The binder, a 65-residue minibinder, covered a patch of exposed hydrophobic loop residues and the start of a charged helix on the YceI-like lipid/polyisoprenoid-binding protein from Polaribacter. Every structure here, and every gain, loss or tie, is a computed estimate rather than a measurement.

Target sequence: MRKIIFLIGILSSLSFVRVNEFNKNTIIQIKPESKLEILGTTNINKFECNFNFLEIDKPVPLFFQKKGKKIYFKKATLVLKNSCFDCGSRGINRDFSKLLKSNEFPLILLDLKEIEKKEATTEALVEMTIAGISKTYKIPVKVTENKNYLVTGNLDLNIEDYNLKVPKKMLGLIVVSEMIKINFNLILKKC

Starting binder: MSIEEKIRELERLGREYARWWFGGEEYEENEEILERKIQDRLRRFGTDPALIRALIDGFREEMRQ

Predicted starting complex, target first:
């Protein structure tokens, strides 16, 4: 009798130690009030392309594991259709679609790999796939929690890193910058 | 043509290009035509800085409207 009770106690302890695997999950819904804007510039003007979050109506499952200050994610992928960006005009929308090689690569993939809570910010390790090329970024974000998670941040990138070429406009008299700014304000509901 | 008349013509083409790029539906598949018009005028009028500036000024002015 005493040996059996002792073995049950040991097994319970071992089960507790095993809880640190990728067995945590949640489902999030990205609310349509979210914003993701891509800001471009030329030598004479600015333009912005905004993602239409009404086109993302499926919840995103997150599988994660906590290890110290870090949370590791598995299959935490956000898929953005290139055709769901609106740059405010038909001409710019056409240029945006061609720039991204959308006929061959219609999707942008955002893979959340890790987050780490720091003193003032949270640092997100994100793999972005554009036109078949993947790059990893450490993005400082501000996360606030009320009823929903509010995630805000920005990223500067050079589209040449993805082997993309800016279009020539007005015989080259309008010079489109290769540097873009991405600003986002994501409203995430835990389902 | 006077220099002032050349400037006004290039300003008009700059506005037309901006309407194509930012405006939209009435200017479908016209970029190649607009660029050919601009190229033709620059060939005939020359490429003095005032003429190039006229193109850019016309473009900027249309964007503000």
């Amino acid at each position: 009798m005493r040996k059996i009770i002792f073995l049950i106690g040991i097994l319970s302890s071992l089960s507790f130690v095993r809880v640190n695997e990728f067995n945590k999950n949640t489902i999030i819904q990205i609310k349509p009030e979210s914003k993701l804007e891509i800001l471009g510039t030329t030598n004479i003007n600015k333009f912005e392309c905004n993602f239409n979050f009404l086109e993302i109506d499926k919840p995103v499952p997150l599988f994660f594991q906590k290890k110290g200050k870090k949370i590791y994610f598995k299959k935490a992928t956000l898929v953005l259709k290139n055709s769901c960006f609106d740059c405010g005009s038909r001409g710019i929308n056409r240029d945006f679609s061609k720039l991204l090689k959308s006929n061959e690569f219609p999707l942008i993939l955002l893979d959340l790999k890790e987050i780490e809570k720091k003193e003032a910010t949270t640092e997100a390790l994100v793999e972005m796939t554009i036109a078949g090329i993947s790059k990893t970024y450490k993005i400082p974000v501000k996360v606030t929690e009320n009823k929903n998670y509010l995630v805000t941040g920005n990223l500067d990138l050079n589209i040449e890193d993805y082997n993309l070429k800016v279009p020539k406009k007005m015989l080259g008299l309008i010079v489109v910058s290769e540097m873009i700014k991405i600003n986002f304000n994501l409203i995430l509901k835990k389902c | 043509m006077s220099i002032e008349e050349k400037i006004r013509e290039l300003e008009r083409l700059g506005r037309e290009y901006a309407r194509w790029w930012f405006g939209g539906e009435e200017y479908e598949e016209n970029e190649e035509i607009l660029e050919r018009k601009i190229q033709d005028r620059l060939r005939r009028f020359g490429t003095d800085p005032a003429l190039i500036r006229a193109l850019i000024d016309g473009f900027r002015e249309e964007m503000r409207q």

On the target, I44, M170, L171, L173 and I174 formed the hydrophobic surface, with K169 alongside, while R90 through K98 supplied the helical part. The binder's first helix reached both regions, its second met K169 and L171, and its third lay against the hydrophobic loops. Each candidate was built on the incumbent, the best design up to that point, and compared with it.

## Candidate 1

With W21→L + E31→Q + R60→I, the binder was predicted to bind less tightly. In helix 1, leucine kept tryptophan's contacts with target S89, G91 and I92, but lost the packing on K169 and I174 and the hydrogen bond to D95. In helix 2, Q31 traded a salt bridge with target K169 for hydrogen bonds to that lysine and the K168 backbone. In helix 3, I60 only grazed target I44. Losing the indole was a plausible cause, though no substitution was isolated.

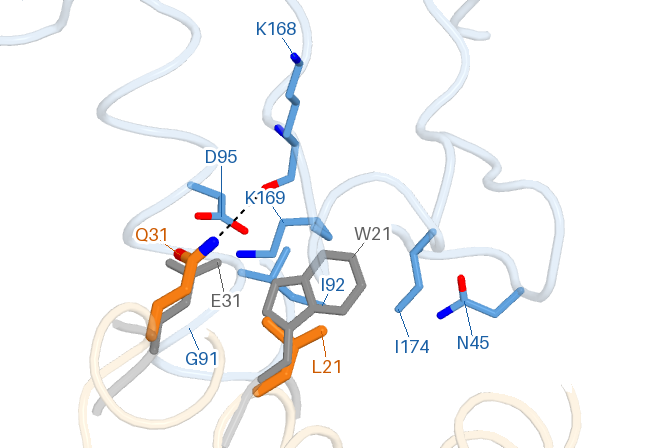
W21→L and E31→Q near target I92, D95, K168, K169 and I174, with old side chains gray, new ones orange and target residues blue. Each close-up shows one of several predicted models, with close polar atoms joined by dashes; the discussion ignores those that don't recur across predictions.

## Candidate 2

In the W21→D + E31→Y variant, the modelled hold on the target was far weaker. Aspartate exchanged all of tryptophan's contacts for packing and a hydrogen bond at target R90, and tyrosine could not replace the salt bridge to K169. Binder F22 and R60 also came off target I92 and I44. A small, charged side chain probably suited tryptophan's largely nonpolar site poorly.

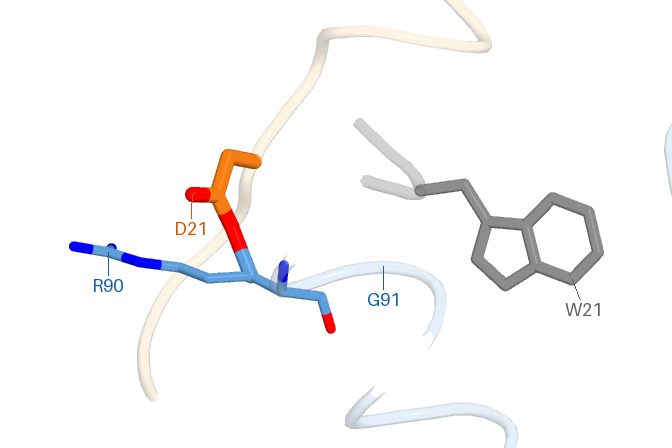
W21→D near target R90 and G91, with the old binder laid onto the new pose.

## Candidate 3

Binding was evaluated for E35→D + Q39→R + D48→S, which helped in the prediction. In helix 2, the shorter D35 gave up hydrogen bonds to the backbone of target M170 and L171 but still packed on L171. R39 settled against that leucine, which glutamine had only brushed, while loop position 48 had no lasting target contact either way. Arginine's long aliphatic stem may have covered the leucine better, but the credit belonged to the set. All three were carried forward in the new incumbent.

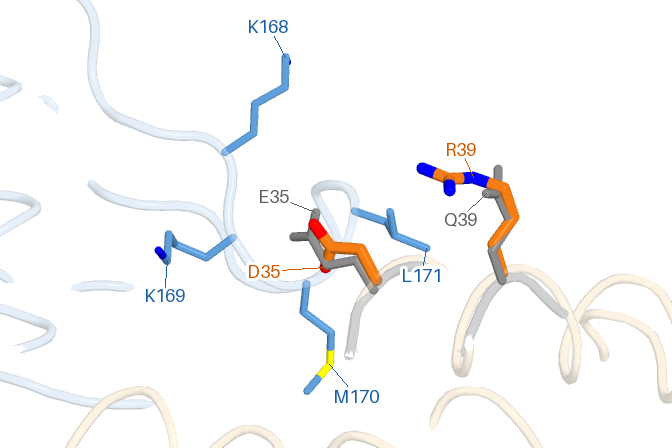
E35→D and Q39→R beside target K168, K169, M170 and L171.

## Candidate 4

For the R8→E + Y17→W + E26→D variant, the computed strength of binding stayed about the same. In helix 1, W17 lost tyrosine's hydrogen bond to the target M170 backbone, kept the packing on M170 and I174, and added K169. The larger ring may have made up for the missing hydroxyl. Binder position 8 stayed off the interface, and D26 merely skimmed target R90.

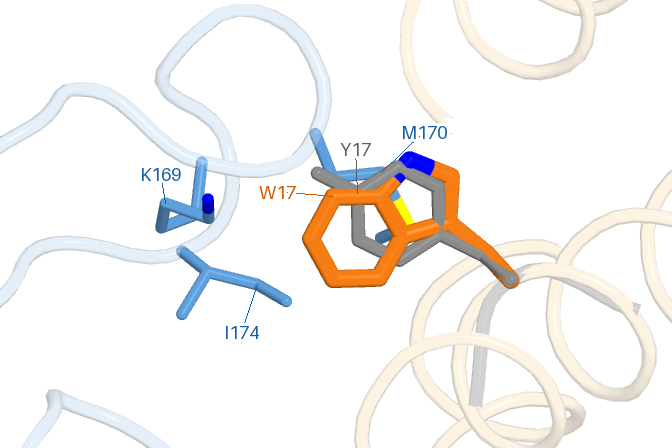
Y17→W against target K169, M170 and I174.

## Candidate 5

E25→Q + R60→E appeared to have no real effect on predicted binding. Neutralizing binder loop residue 25 removed its salt bridge and most of its packing with target R90, and E60 barely reached the I44 that arginine had rested on. Neither contact looked essential, and the incumbent stayed.

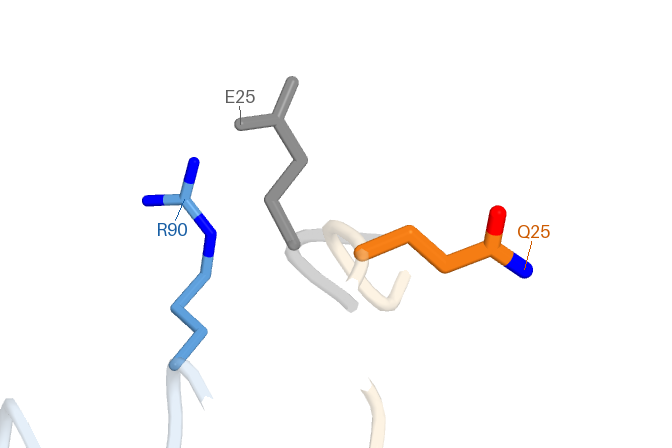
E25→Q beside target R90.

## Candidate 6

With E25→D + E31→F, the binder appeared to bind less tightly in the model. D25 preserved both the packing and the salt bridge with target R90. F31, however, lost the salt bridge to target K169 and hardly touched it. That made position 31 the likelier cause, since a phenyl ring has no charge to pair with lysine.

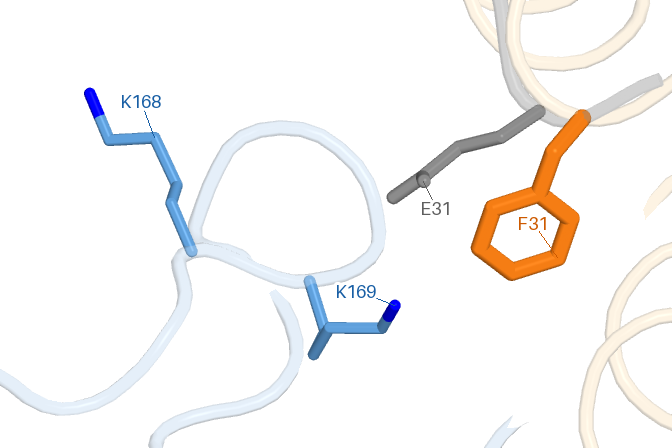
E31→F near target K168 and K169.

## Candidate 7

In the N30→T + R60→V variant, the predicted hold on the target was stronger. Binder position 30, in helix 2, had no steady target contact before or after, and V60 touched target I44 more lightly than arginine had. The contacts did not explain the gain, and isoleucine and glutamate had made similarly light contact in candidates that did not improve. Both substitutions joined the incumbent.

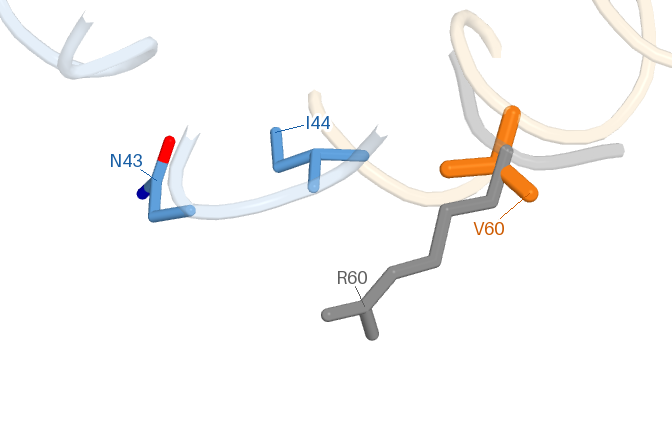
R60→V near target N43 and I44.

## Candidate 8

Binding was evaluated for E11→R + F59→L, which neither helped nor hurt in the calculation. In helix 3, leucine kept phenylalanine's packing on target I44 and M170 but not I174. Meanwhile binder I38 picked up M170 and I56 let go of I44, and position 11 remained clear of the target. A smaller hydrophobic side chain seemed adequate at 59.

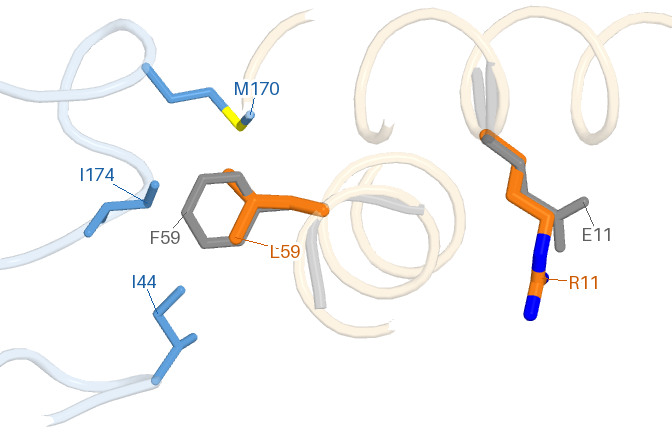
F59→L and E11→R, with target I44, M170 and I174.

## Candidate 9

For the G24→P + R44→E + R64→E variant, the expected strength of binding persisted. Proline removed the loop glycine's faint contact with target R90. Binder positions 44 and 64, in helices 2 and 3, had no steady target contact with either charge, which probably explained why the reversals were tolerated.

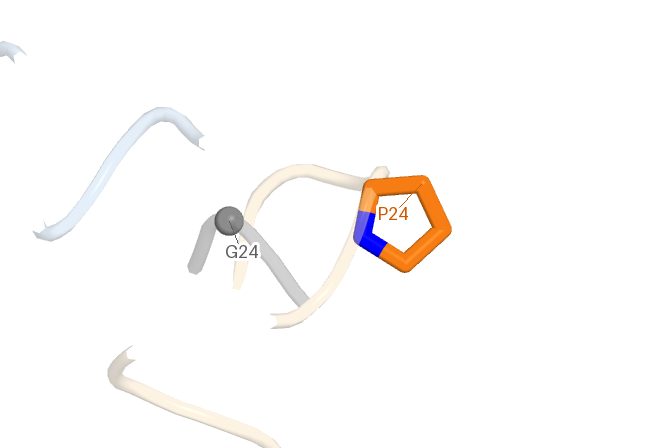
G24→P, with the old binder laid onto the new pose and no target residue close enough to draw.

## Candidate 10

R44→E + P49→E + R64→E appeared to leave modelled binding about where it was. None of these binder positions, including 49 in helix 3, engaged the target before or after. Binder E26 gained packing on target R90, but neither that nor the added negative charge brought a detectable benefit.

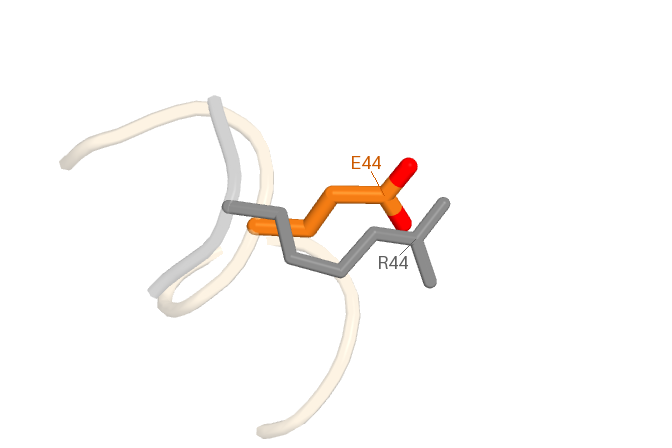
R44→E, with no target residue close enough to draw.

## Candidate 11

With G24→E + I38→M + L55→R, the binder was predicted to bind less tightly. E24, like glycine, only brushed target R90. M38 in helix 2 added target M170 to its L171 contact, and R55 in helix 3 added L173 to M170, although binder I56 lost I44. Putting a charge among hydrophobic side chains may have cost more than the extra packing returned, but R55 was not tested alone.

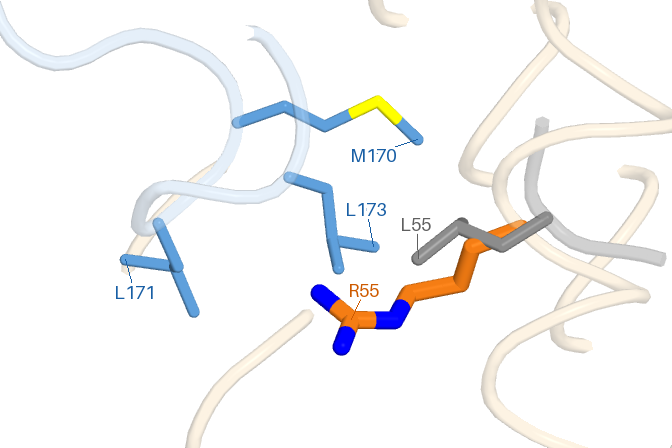
L55→R among target M170, L171 and L173.

## Candidate 12

In the Y17→L + F22→E + F59→W variant, the computed hold was far weaker. L17 lost both the hydrogen bond and the packing with target M170. E22, in helix 1, left target I92 for hydrogen bonds with S89 and the R90 backbone. W59 kept M170 and I174 but lost I44, which binder V60 picked up.

The unchanged binder W21 also lost target D95 and I174, and W20 came off K169. The aromatic residues of helix 1 seemed to work as a group, and new polar contacts did not compensate for disturbing it.

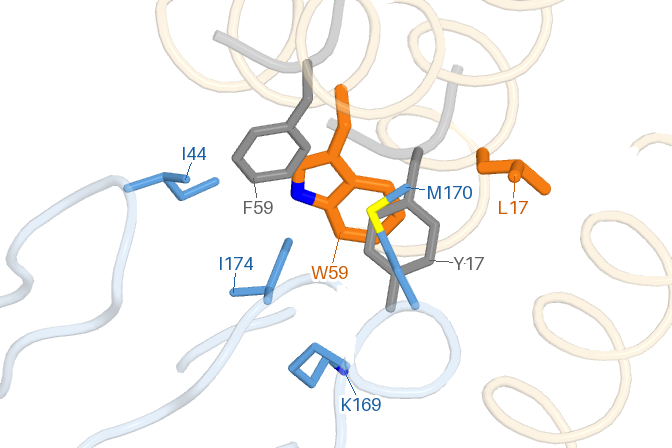
F59→W and Y17→L, with target I44, K169, M170 and I174.

## Candidate 13

Binding was evaluated for E11→R + G24→P + F59→L, which made no clear difference to the prediction. R11 and P24 made no steady target contact, while L59 this time retained target I44, M170 and I174. Binder I38 again gained M170 and I56 again lost I44. Combining substitutions from neutral candidates gave another neutral one.

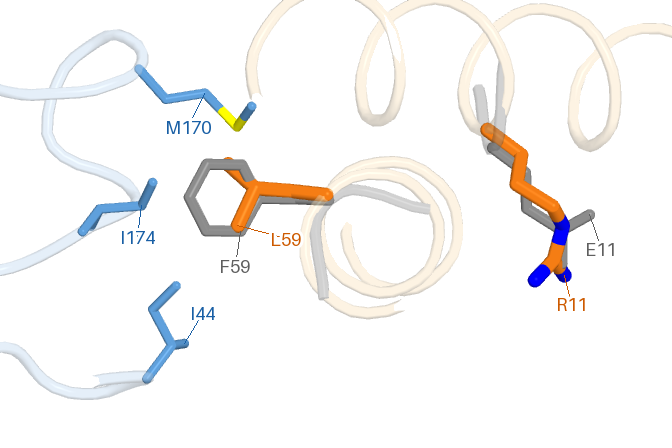
F59→L and E11→R, shown with target I44, M170 and I174.

## Candidate 14

For the G24→P + I33→E variant, predicted binding strength held roughly level. P24 again lost the slight touch on target R90, and binder position 33 in helix 2 stayed out of the interface. Binder E26 gained packing on R90 while W20 lost it on K169, with no evident net effect.

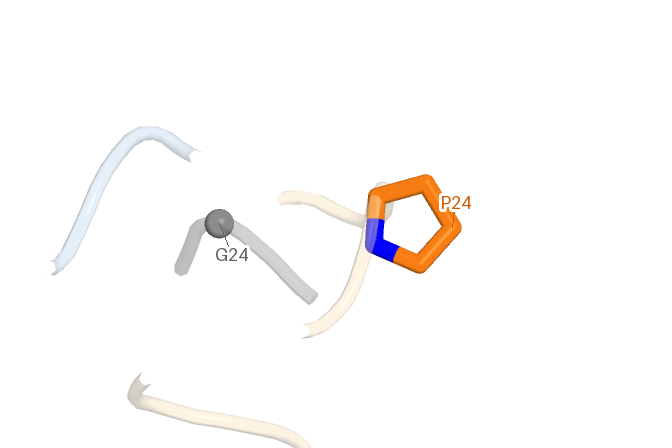
G24→P, with the old binder overlaid on the new pose and no target residue within drawing range.

## Candidate 15

I38→M + F59→P appeared to impair binding in the model. P59 kept only target M170, losing I44 and I174. Methionine again reached both M170 and L171, and binder L55 and I56 gained L173, though W20 lost K169. Proline offers little reach and disrupts helical hydrogen bonding, so it was a reasonable suspect. Still, both candidates carrying M38 had fared worse, so methionine could not be cleared.

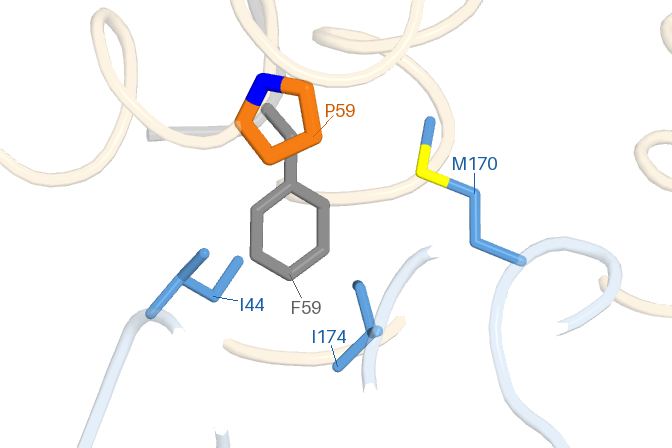
F59→P beside target I44, M170 and I174.

## Candidate 16

With G24→P + T47→V + P49→E, the binder was expected to bind less tightly. P24 grazed target R90 much as glycine had, and binder positions 47 and 49 made no steady target contact, so the interface offered no explanation. P24 and E49 had each appeared in neutral candidates, which pointed tentatively to V47, in the loop before helix 3, or to the combination.

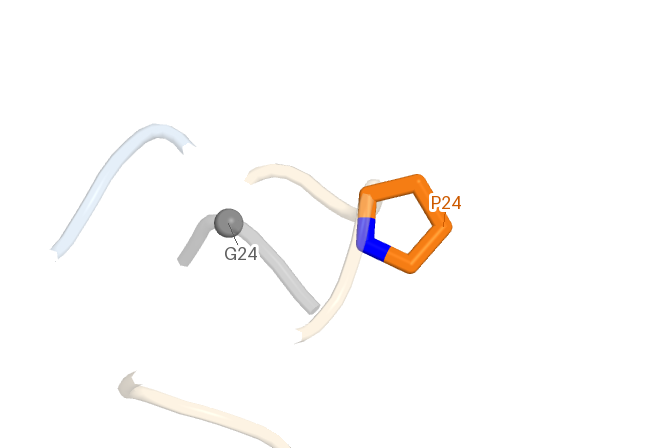
G24→P, with the old binder superposed on the new pose and no target residue near enough to show.

## Candidate 17

In the E31→F + R39→E variant, the predicted hold was weaker. F31 lost the salt bridge to target K169 and made no steady contact, E39 scarcely met L171, and binder W20 lost K169. Removing glutamate 31 also relieved its close approach to the like-charged target D95, but that evidently did not offset the losses.

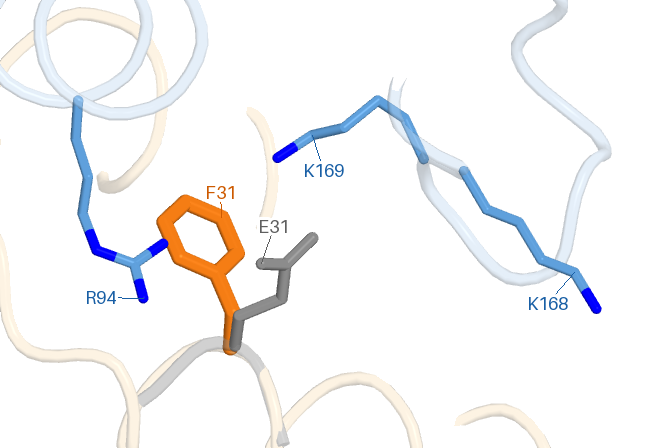
E31→F near target R94, K168 and K169.

## The resulting design

The best design overall was candidate 7, carrying N30→T + E35→D + Q39→R + D48→S + R60→V. It was predicted to bind far better than the starting binder, with a confidently modelled interface.

Final binder: MSIEEKIRELERLGREYARWWFGGEEYEETEEILDRKIRDRLRRFGTSPALIRALIDGFVEEMRQ

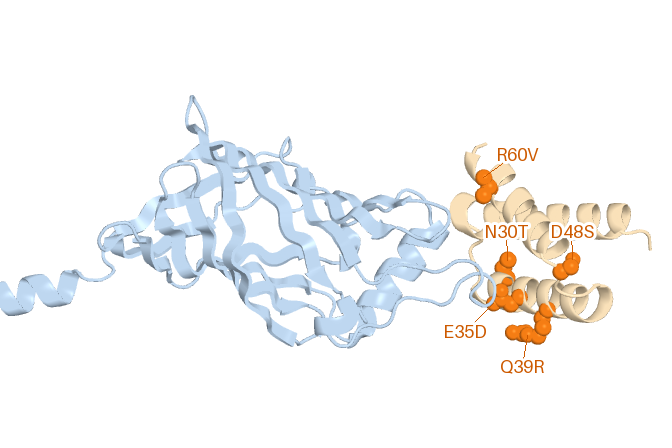
The whole final complex, with the target pale blue, the binder pale orange and side chains that differ from the start as orange spheres.

## What this target wants

Because substitutions always came in groups, the preferences at single positions were inferences. The predictions favored an aromatic cluster in binder helix 1: W21 spanning target I92, D95, K169 and I174, F22 on I92, and tyrosine or tryptophan at 17 against M170.

In helix 2, they favored E31 paired with target K169, since every candidate replacing it did worse, and D35, I38 and R39 around L171. In helix 3, they favored hydrophobic side chains, with I52 on target L173, L55 on M170, I56 on I44, and phenylalanine or leucine at 59. T30, S48 and V60 came with the gains, though their contacts did not show why.

The predictions argued against shrinking or charging the helix 1 aromatics, removing the charge at 31, and putting arginine at 55 or proline at 59. Charge changes at binder positions 8, 11, 33, 44 and 64, away from the interface, were tolerated but offered no predicted gain.